Designing a nanobody against an Actinomycetota lipoprotein

The target is a lipoprotein with a Yx(FWY)xxD motif, from Actinomycetota.

Target sequence: MKRTATVVTCVAAFLFTTALTGCSSGSGDASGEGEGHGPVSSSASPSKPATVDTKSAGKLGTILVDDKGRTLYLFLADKKNKSNCSGACAKAWPPLLTKGDAKPGKGVEKKLLDTTKRSGGGTQVTYNGHPLYYYVGDSKPGQTNGQDLDQFGAEWYVLNAKGKQVGS

Starting nanobody, numbered sequentially along the chain: EVQLVESGGGLVQAGGSLRLSCAASGFKLKINLTDWYRQAPGKQRVVVASIFADGSTAYSNSVKGRFTISRDNAKNTVYLQMNSLKPEDTAVYYCAALKGTGPGDEERYWGQGTQVTVSS

Modelled complex:
Amino acid sequence: MKRTATVVTCVAAFLFTTALTGCSSGSGDASGEGEGHGPVSSSASPSKPATVDTKSAGKLGTILVDDKGRTLYLFLADKKNKSNCSGACAKAWPPLLTKGDAKPGKGVEKKLLDTTKRSGGGTQVTYNGHPLYYYVGDSKPGQTNGQDLDQFGAEWYVLNAKGKQVGS
Amino acid sequence: EVQLVESGGGLVQAGGSLRLSCAASGFKLKINLTDWYRQAPGKQRVVVASIFADGSTAYSNSVKGRFTISRDNAKNTVYLQMNSLKPEDTAVYYCAALKGTGPGDEERYWGQGTQVTVSS
Repeated sequence: MKRTATVVTCVAAFLFTTALTGCSSGSGDASGEGEGHGPVSSSASPSKPATVDTKSAGKLGTILVDDKGRTLYLFLADKKNKSNCSGACAKAWPPLLTKGDAKPGKGVEKKLLDTTKRSGGGTQVTYNGHPLYYYVGDSKPGQTNGQDLDQFGAEWYVLNAKGKQVGS
Repeated sequence: EVQLVESGGGLVQAGGSLRLSCAASGFKLKINLTDWYRQAPGKQRVVVASIFADGSTAYSNSVKGRFTISRDNAKNTVYLQMNSLKPEDTAVYYCAALKGTGPGDEERYWGQGTQVTVSS
């Protein structure tokens, strides 16, 4: 059995990546949203551009997700390029924040990607004029538990690649 | 061991009411979110109502105004008051609790379900 040496050697690169020594060293940067910027309910500032991607979601068709496959939602109380979700709303539906312009993933129309400033600071990704959010009730990528919920005065829906609301 | 037990289901005529209960036991950690799901025959299981740890609530559009979720912390029980019931509300109703502190820190616990049948 000779499997041990490989990993350790790559881990010498770990010595490089001690700051990122696997996921386990994260205690020091628990707020560390490095690449895997958990869509924390908090307003942690992003360290890099967000990515909007697409994924098949069964009956909902192809929907917008982030680079980790986490579902993104629009809020019907929002105005074009303006979020009306702050405070307790943003705690339950964290905004998709970005540093600079968002990057289009596969199936995403770059011309529909934009950003908007939040009243409390930070830059939120929009798509076809819709500010984008996570839902804290989605505990795993691929879940769409926020679909068709009415909370904070209006309904929440996933979007398709054309930036249109799915369902109603 | 975490355990959720639903009760209060049954047969009711359209326009009637039922109150479902979800009694939780064995929890040593805070519950961030408690949901009611339903699964109609031939359909996928979907969320109909949610209550967060802070007491805020969310409802699917199909039940808003008719269903009310609430919690009694002293009894460690979540309720679903269902009014103005329609045949379309016929389903198995499941209680689910999400333990953890946010996305990616998840463990969802399920009850066994309780049948609700609404006759016309």

All structures and binding effects described here are computed predictions, not measurements.

Problem: What does N32I/P103I do to binding?

Solution: It greatly strengthens predicted binding, and this design becomes the running best. In CDR1, N32 has no stable contact, whereas I32 grazes the target's hydrophobic L15 and V136. In CDR3, P103 rests against target P39, while I103 finds no lasting partner. The binder also shifts, and neither change can take sole credit.

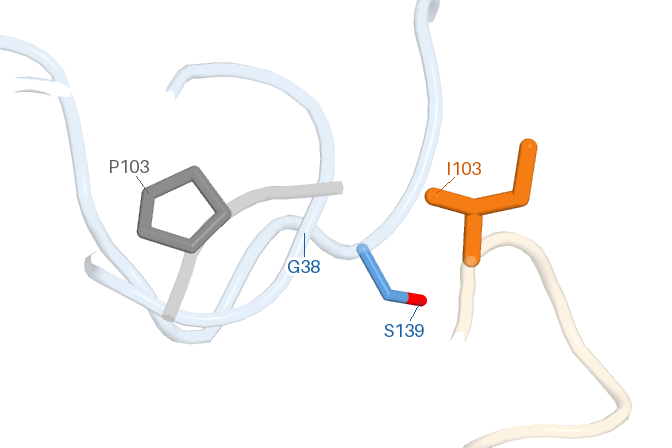
P103I near target G38 and S139, with the old side chain gray, the new one orange and target residues blue. The close-ups each come from a single predicted structure, whose polar contacts are dashed; the discussion ignores those that don't recur across predictions.

Problem: Is K30G a help, a hindrance, or neither for binding?

Solution: A major hindrance, by prediction. K30 in CDR1 only brushes target F16, yet with glycine the binder cannot be placed reliably. So light a contact hardly explains the loss.

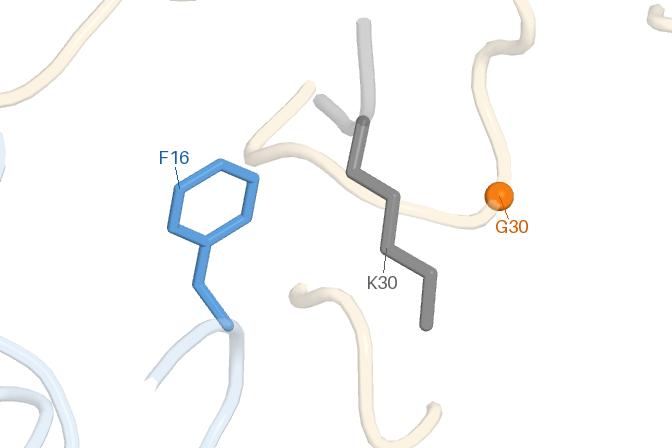
K30G beside target F16.

Problem: Were the binder to carry I32T/E107L, how would it fare against the running best?

Solution: Likely far worse. I32 lightly touches target L15 and V136, and E107 in CDR3 grazes target S139; the variant has no dependable binding position. Polar threonine may suit those hydrophobic neighbours poorly, but E107L could also be responsible.

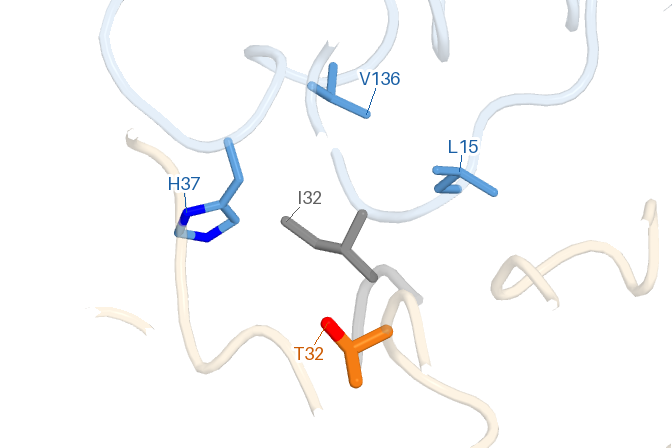
I32T with target L15, H37 and V136.

Problem: If L98G/G100T were adopted, would it be worth keeping?

Solution: No, predicted binding declines sharply. In CDR3, L98 lies against target G137 and G100 skims target F16 and H37. Afterwards, no convincing complex emerges. Removing leucine may leave a gap, or threonine may restrict the loop.

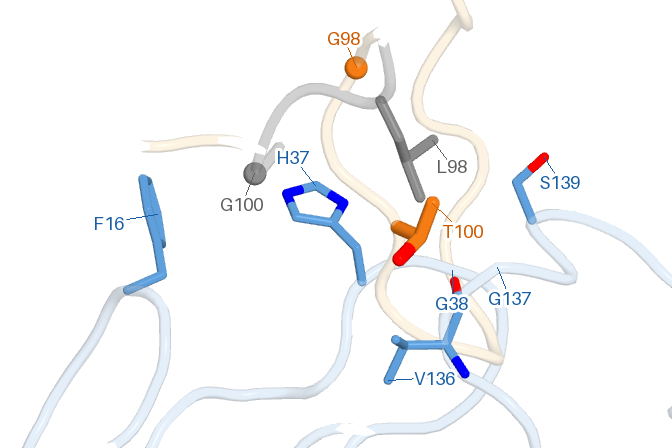
L98G/G100T among target F16, H37, G38, V136, G137 and S139.

Problem: What does I32L/L98F do to binding?

Solution: It greatly weakens predicted binding. The running best sets I32 near target L15 and V136 and L98 against target G137, while the variant's placement is uncertain. Both replacements are hydrophobic, which suggests that shape matters at one or both positions.

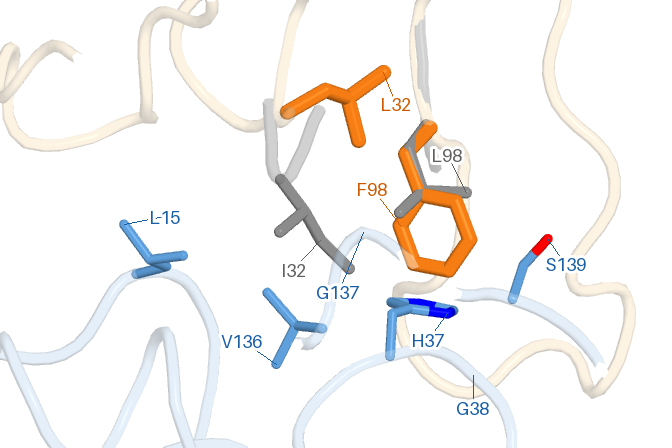
I32L/L98F with target L15, V136, G137 and nearby residues.

Problem: What is your verdict on L33H: help, hindrance, or neither?

Solution: A large predicted hindrance. L33 in CDR1 sits at the edge of contact with target Y135, V136 and G137, and histidine leaves the binder without a clear seat. A polar ring may fit this largely nonpolar patch less well than leucine.

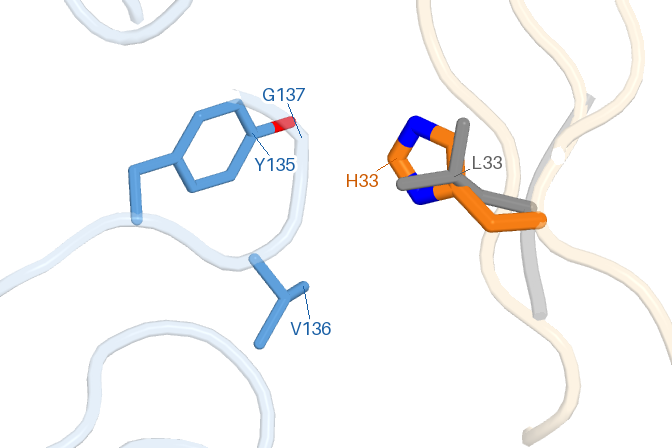
L33H beside target Y135, V136 and G137.

Problem: How would a binder carrying E106G compare with the running best?

Solution: Likely better, and the change is carried forward. E106 in CDR3 has no stable contact, but G106 forms a backbone-to-backbone hydrogen bond with target S139. As the binder shifts, the backbones of its G104 and D105 bond to those of target D138 and S139, respectively, and its I103 meets target V136. Glycine's flexibility probably lets the loop lie along the target's main chain.

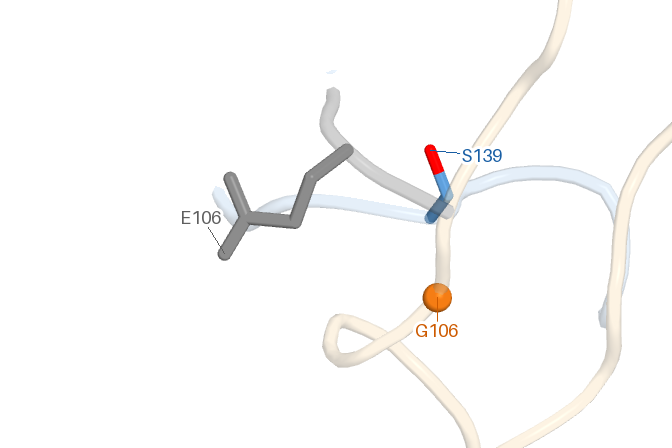
E106G next to target S139.

Problem: Would L33Y/A58D be worth adopting?

Solution: No, modelled binding falls steeply. L33 grazes target Y135 through G137, and A58 in CDR2 nestles against target Q151; with both replaced, no reliable arrangement is found. Tyrosine may be too bulky, or aspartate unwelcome near the target's acidic D150.

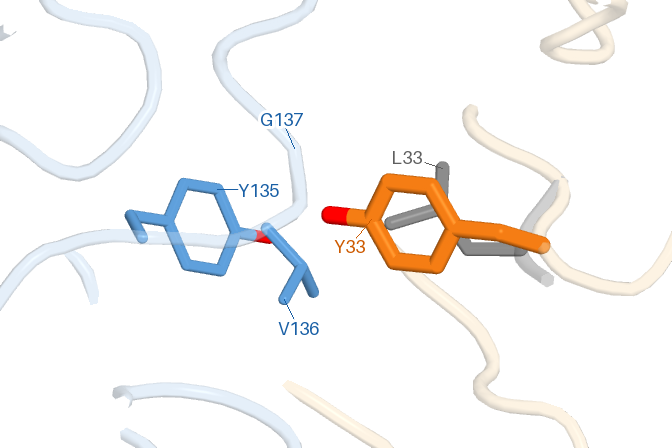
L33Y with target Y135, V136 and G137.

Problem: What effect does K28T have on binding?

Solution: Nothing notable; predicted binding holds steady, and the running best stays. Neither lysine nor threonine at this CDR1 position keeps contact with the target, which may explain the tolerance.

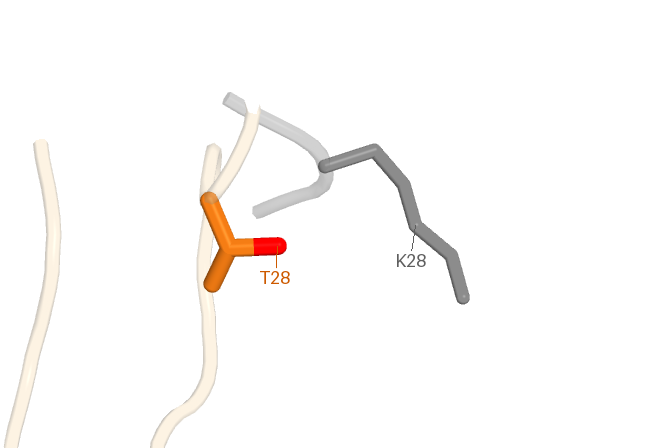
K28T, with no target residue close enough to draw.

Problem: Does T101H help binding, hinder it, or neither?

Solution: Neither, really, in the prediction, so it is not kept. This CDR3 position has no lasting target contact before or after, and the larger ring appears to add nothing.

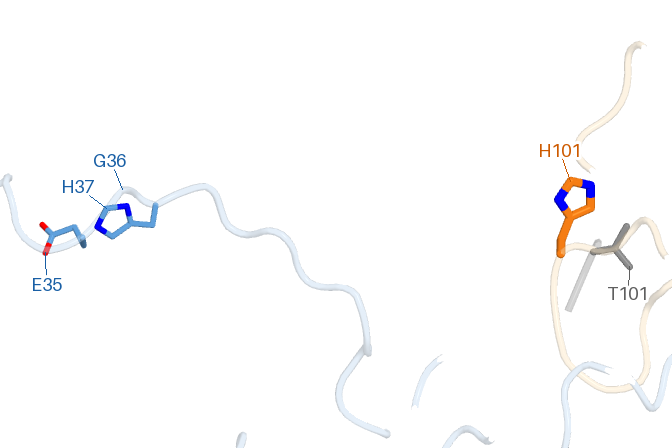
T101H near target E35, G36 and H37.

Problem: Were the binder to carry A58Y, how would it fare?

Solution: Likely far worse than the running best. Alanine fits against target Q151, whereas the tyrosine design cannot be positioned with confidence. Together with the design containing A58D, this suggests room for little more than a methyl group.

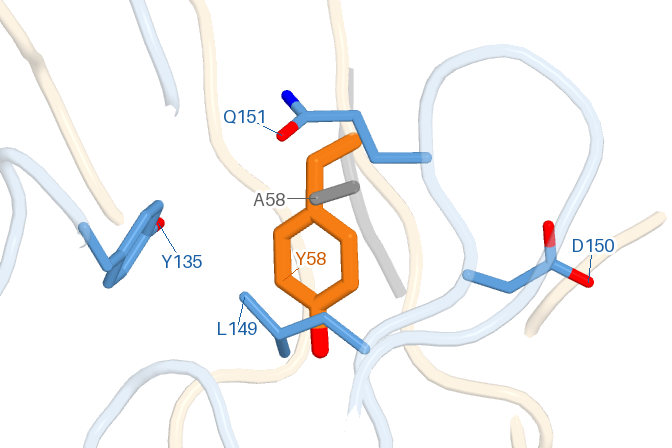
A58Y among target Y135, L149, D150 and Q151.

Problem: If K30S were adopted, would it earn its place?

Solution: No, predicted binding drops greatly. The binder shifts, although neither residue holds a target contact, so contacts do not explain the result. Since glycine also fares badly here, lysine may support the shape of CDR1 or supply a useful charge.

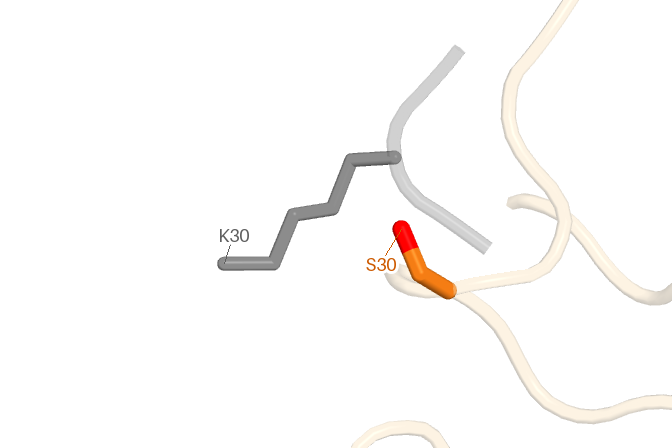
K30S, with no target residue within drawing distance.

Problem: What does L98I do to binding?

Solution: It weakens computed binding substantially. Both side chains rest on target G137, and binder Y37 even gains packing against target N145, so the contacts offer no clear cause. As the designs with glycine or phenylalanine here also suffer, leucine's particular shape may matter.

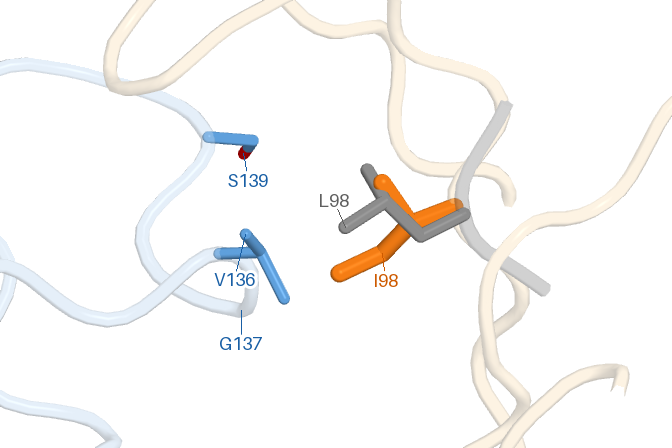
L98I beside target V136, G137 and S139.

Problem: Is I103P a help, a hindrance, or neither?

Solution: A help, by prediction, so the starting proline returns to the running best. I103 lies against target R70, P94, Y134 and V136. After a shift of the binder, P103 packs against target P94, Y134, Y135 and V136, and its backbone hydrogen bonds to target R70. Its ring may steady the turn that G106 seems to allow.

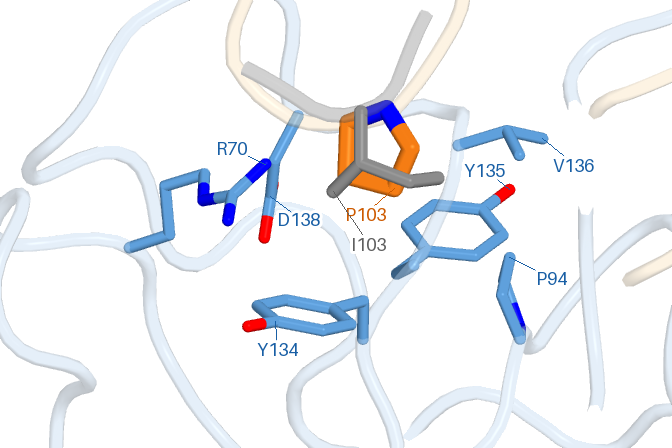
I103P among target R70, P94, Y134, Y135, V136 and D138.

Problem: With G104R/D105S, how would the binder fare relative to the running best?

Solution: Likely far worse. G104 and D105 pair with the backbone of target D138 and S139. The variant sits differently, with R104 out of steady contact and S105 merely brushing target S139 and K140. The loop may need glycine's freedom at 104, though this design does not separate the changes.

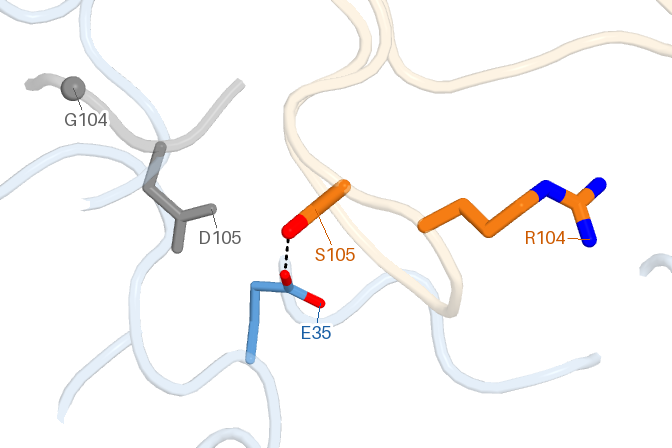
G104R/D105S with target E35.

Problem: Would A97W/R108S be worth keeping for binding?

Solution: No, expected binding declines greatly. In CDR3, R108 hydrogen bonds to target S139 and the backbone of target G137, while serine keeps only the S139 bond. The binder shifts, its L98 gaining contact with target S139 and its S56 losing a hydrogen bond to target Q151. Neither residue at 97 engages the target, but tryptophan could crowd the loop's base, so either change may be at fault.

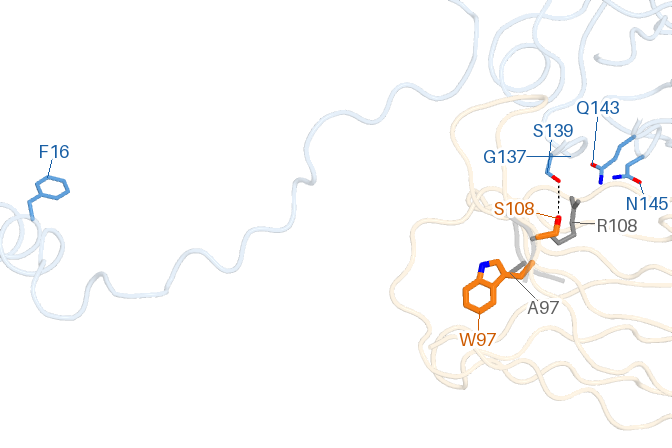
A97W/R108S with target F16, G137, S139, Q143 and N145.

Problem: What does D105P do to binding?

Solution: It weakens predicted binding severely. The backbone hydrogen bond to target S139 fades to a light touch. As the binder shifts, its P103 loses the bond to target R70 and the contact with target Y135, and its S56 loses the bond to target Q151. Proline restricts the backbone and lacks an amide hydrogen; as in the design containing D105S, disrupted main-chain pairing is a plausible cause.

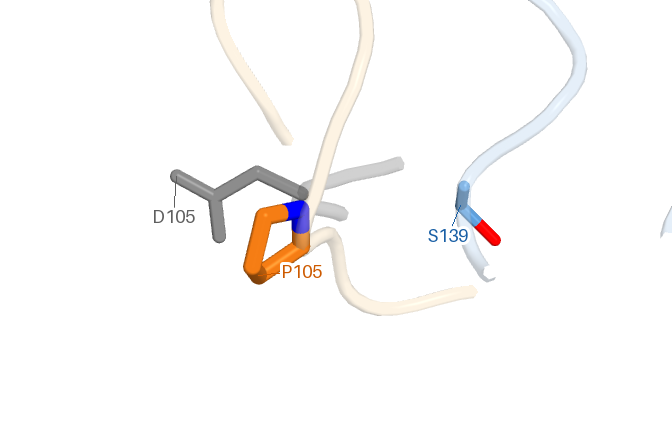
D105P next to target S139.

The best design overall carries N32I/E106G. It is predicted to bind far better than the start, with a confidently modelled interface.

Final sequence: EVQLVESGGGLVQAGGSLRLSCAASGFKLKIILTDWYRQAPGKQRVVVASIFADGSTAYSNSVKGRFTISRDNAKNTVYLQMNSLKPEDTAVYYCAALKGTGPGDGERYWGQGTQVTVSS

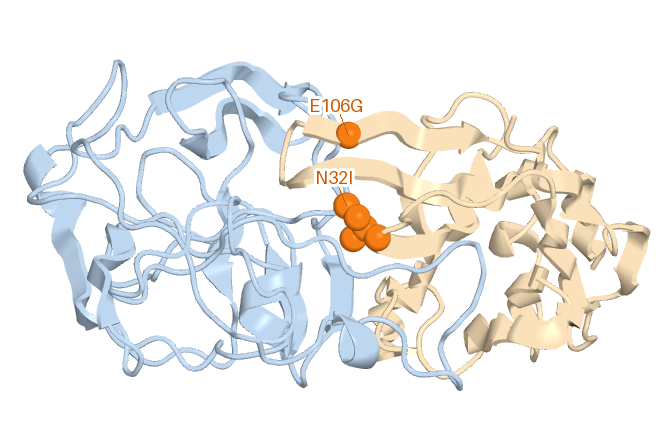
The whole final complex, with the target pale blue, the binder pale orange and the changes from the start, N32I/E106G, as orange spheres.

The predictions favor a binder whose CDR3 follows the target from Y134 to S139. That means proline at binder position 103, main-chain hydrogen bonds from G104, D105 and G106, leucine at 98 against target G137, and probably a long hydrogen-bond donor such as arginine at 108. Hydrophobic I32 meets target V136, although its contribution is never isolated.

Elsewhere, the models favor a small A58 against target Q151. They also rest on binder residues that these designs never vary: aromatic F52 against target A92, Y135, V136 and Q151; Y37 and V47 at target N145; S56 at target Q151 and F152; polar N61 bonding to target D148, E155 and Y157; and the Y59 backbone and positively charged K64 holding target D150.

The predictions argue against bulk at binder position 58, rings in place of L33, reshaping L98, and anything that disturbs the backbone pairing at 104 to 106. They also favor keeping K30, despite its lack of a steady contact, while positions 28 and 101 tolerate the changes tried without benefit.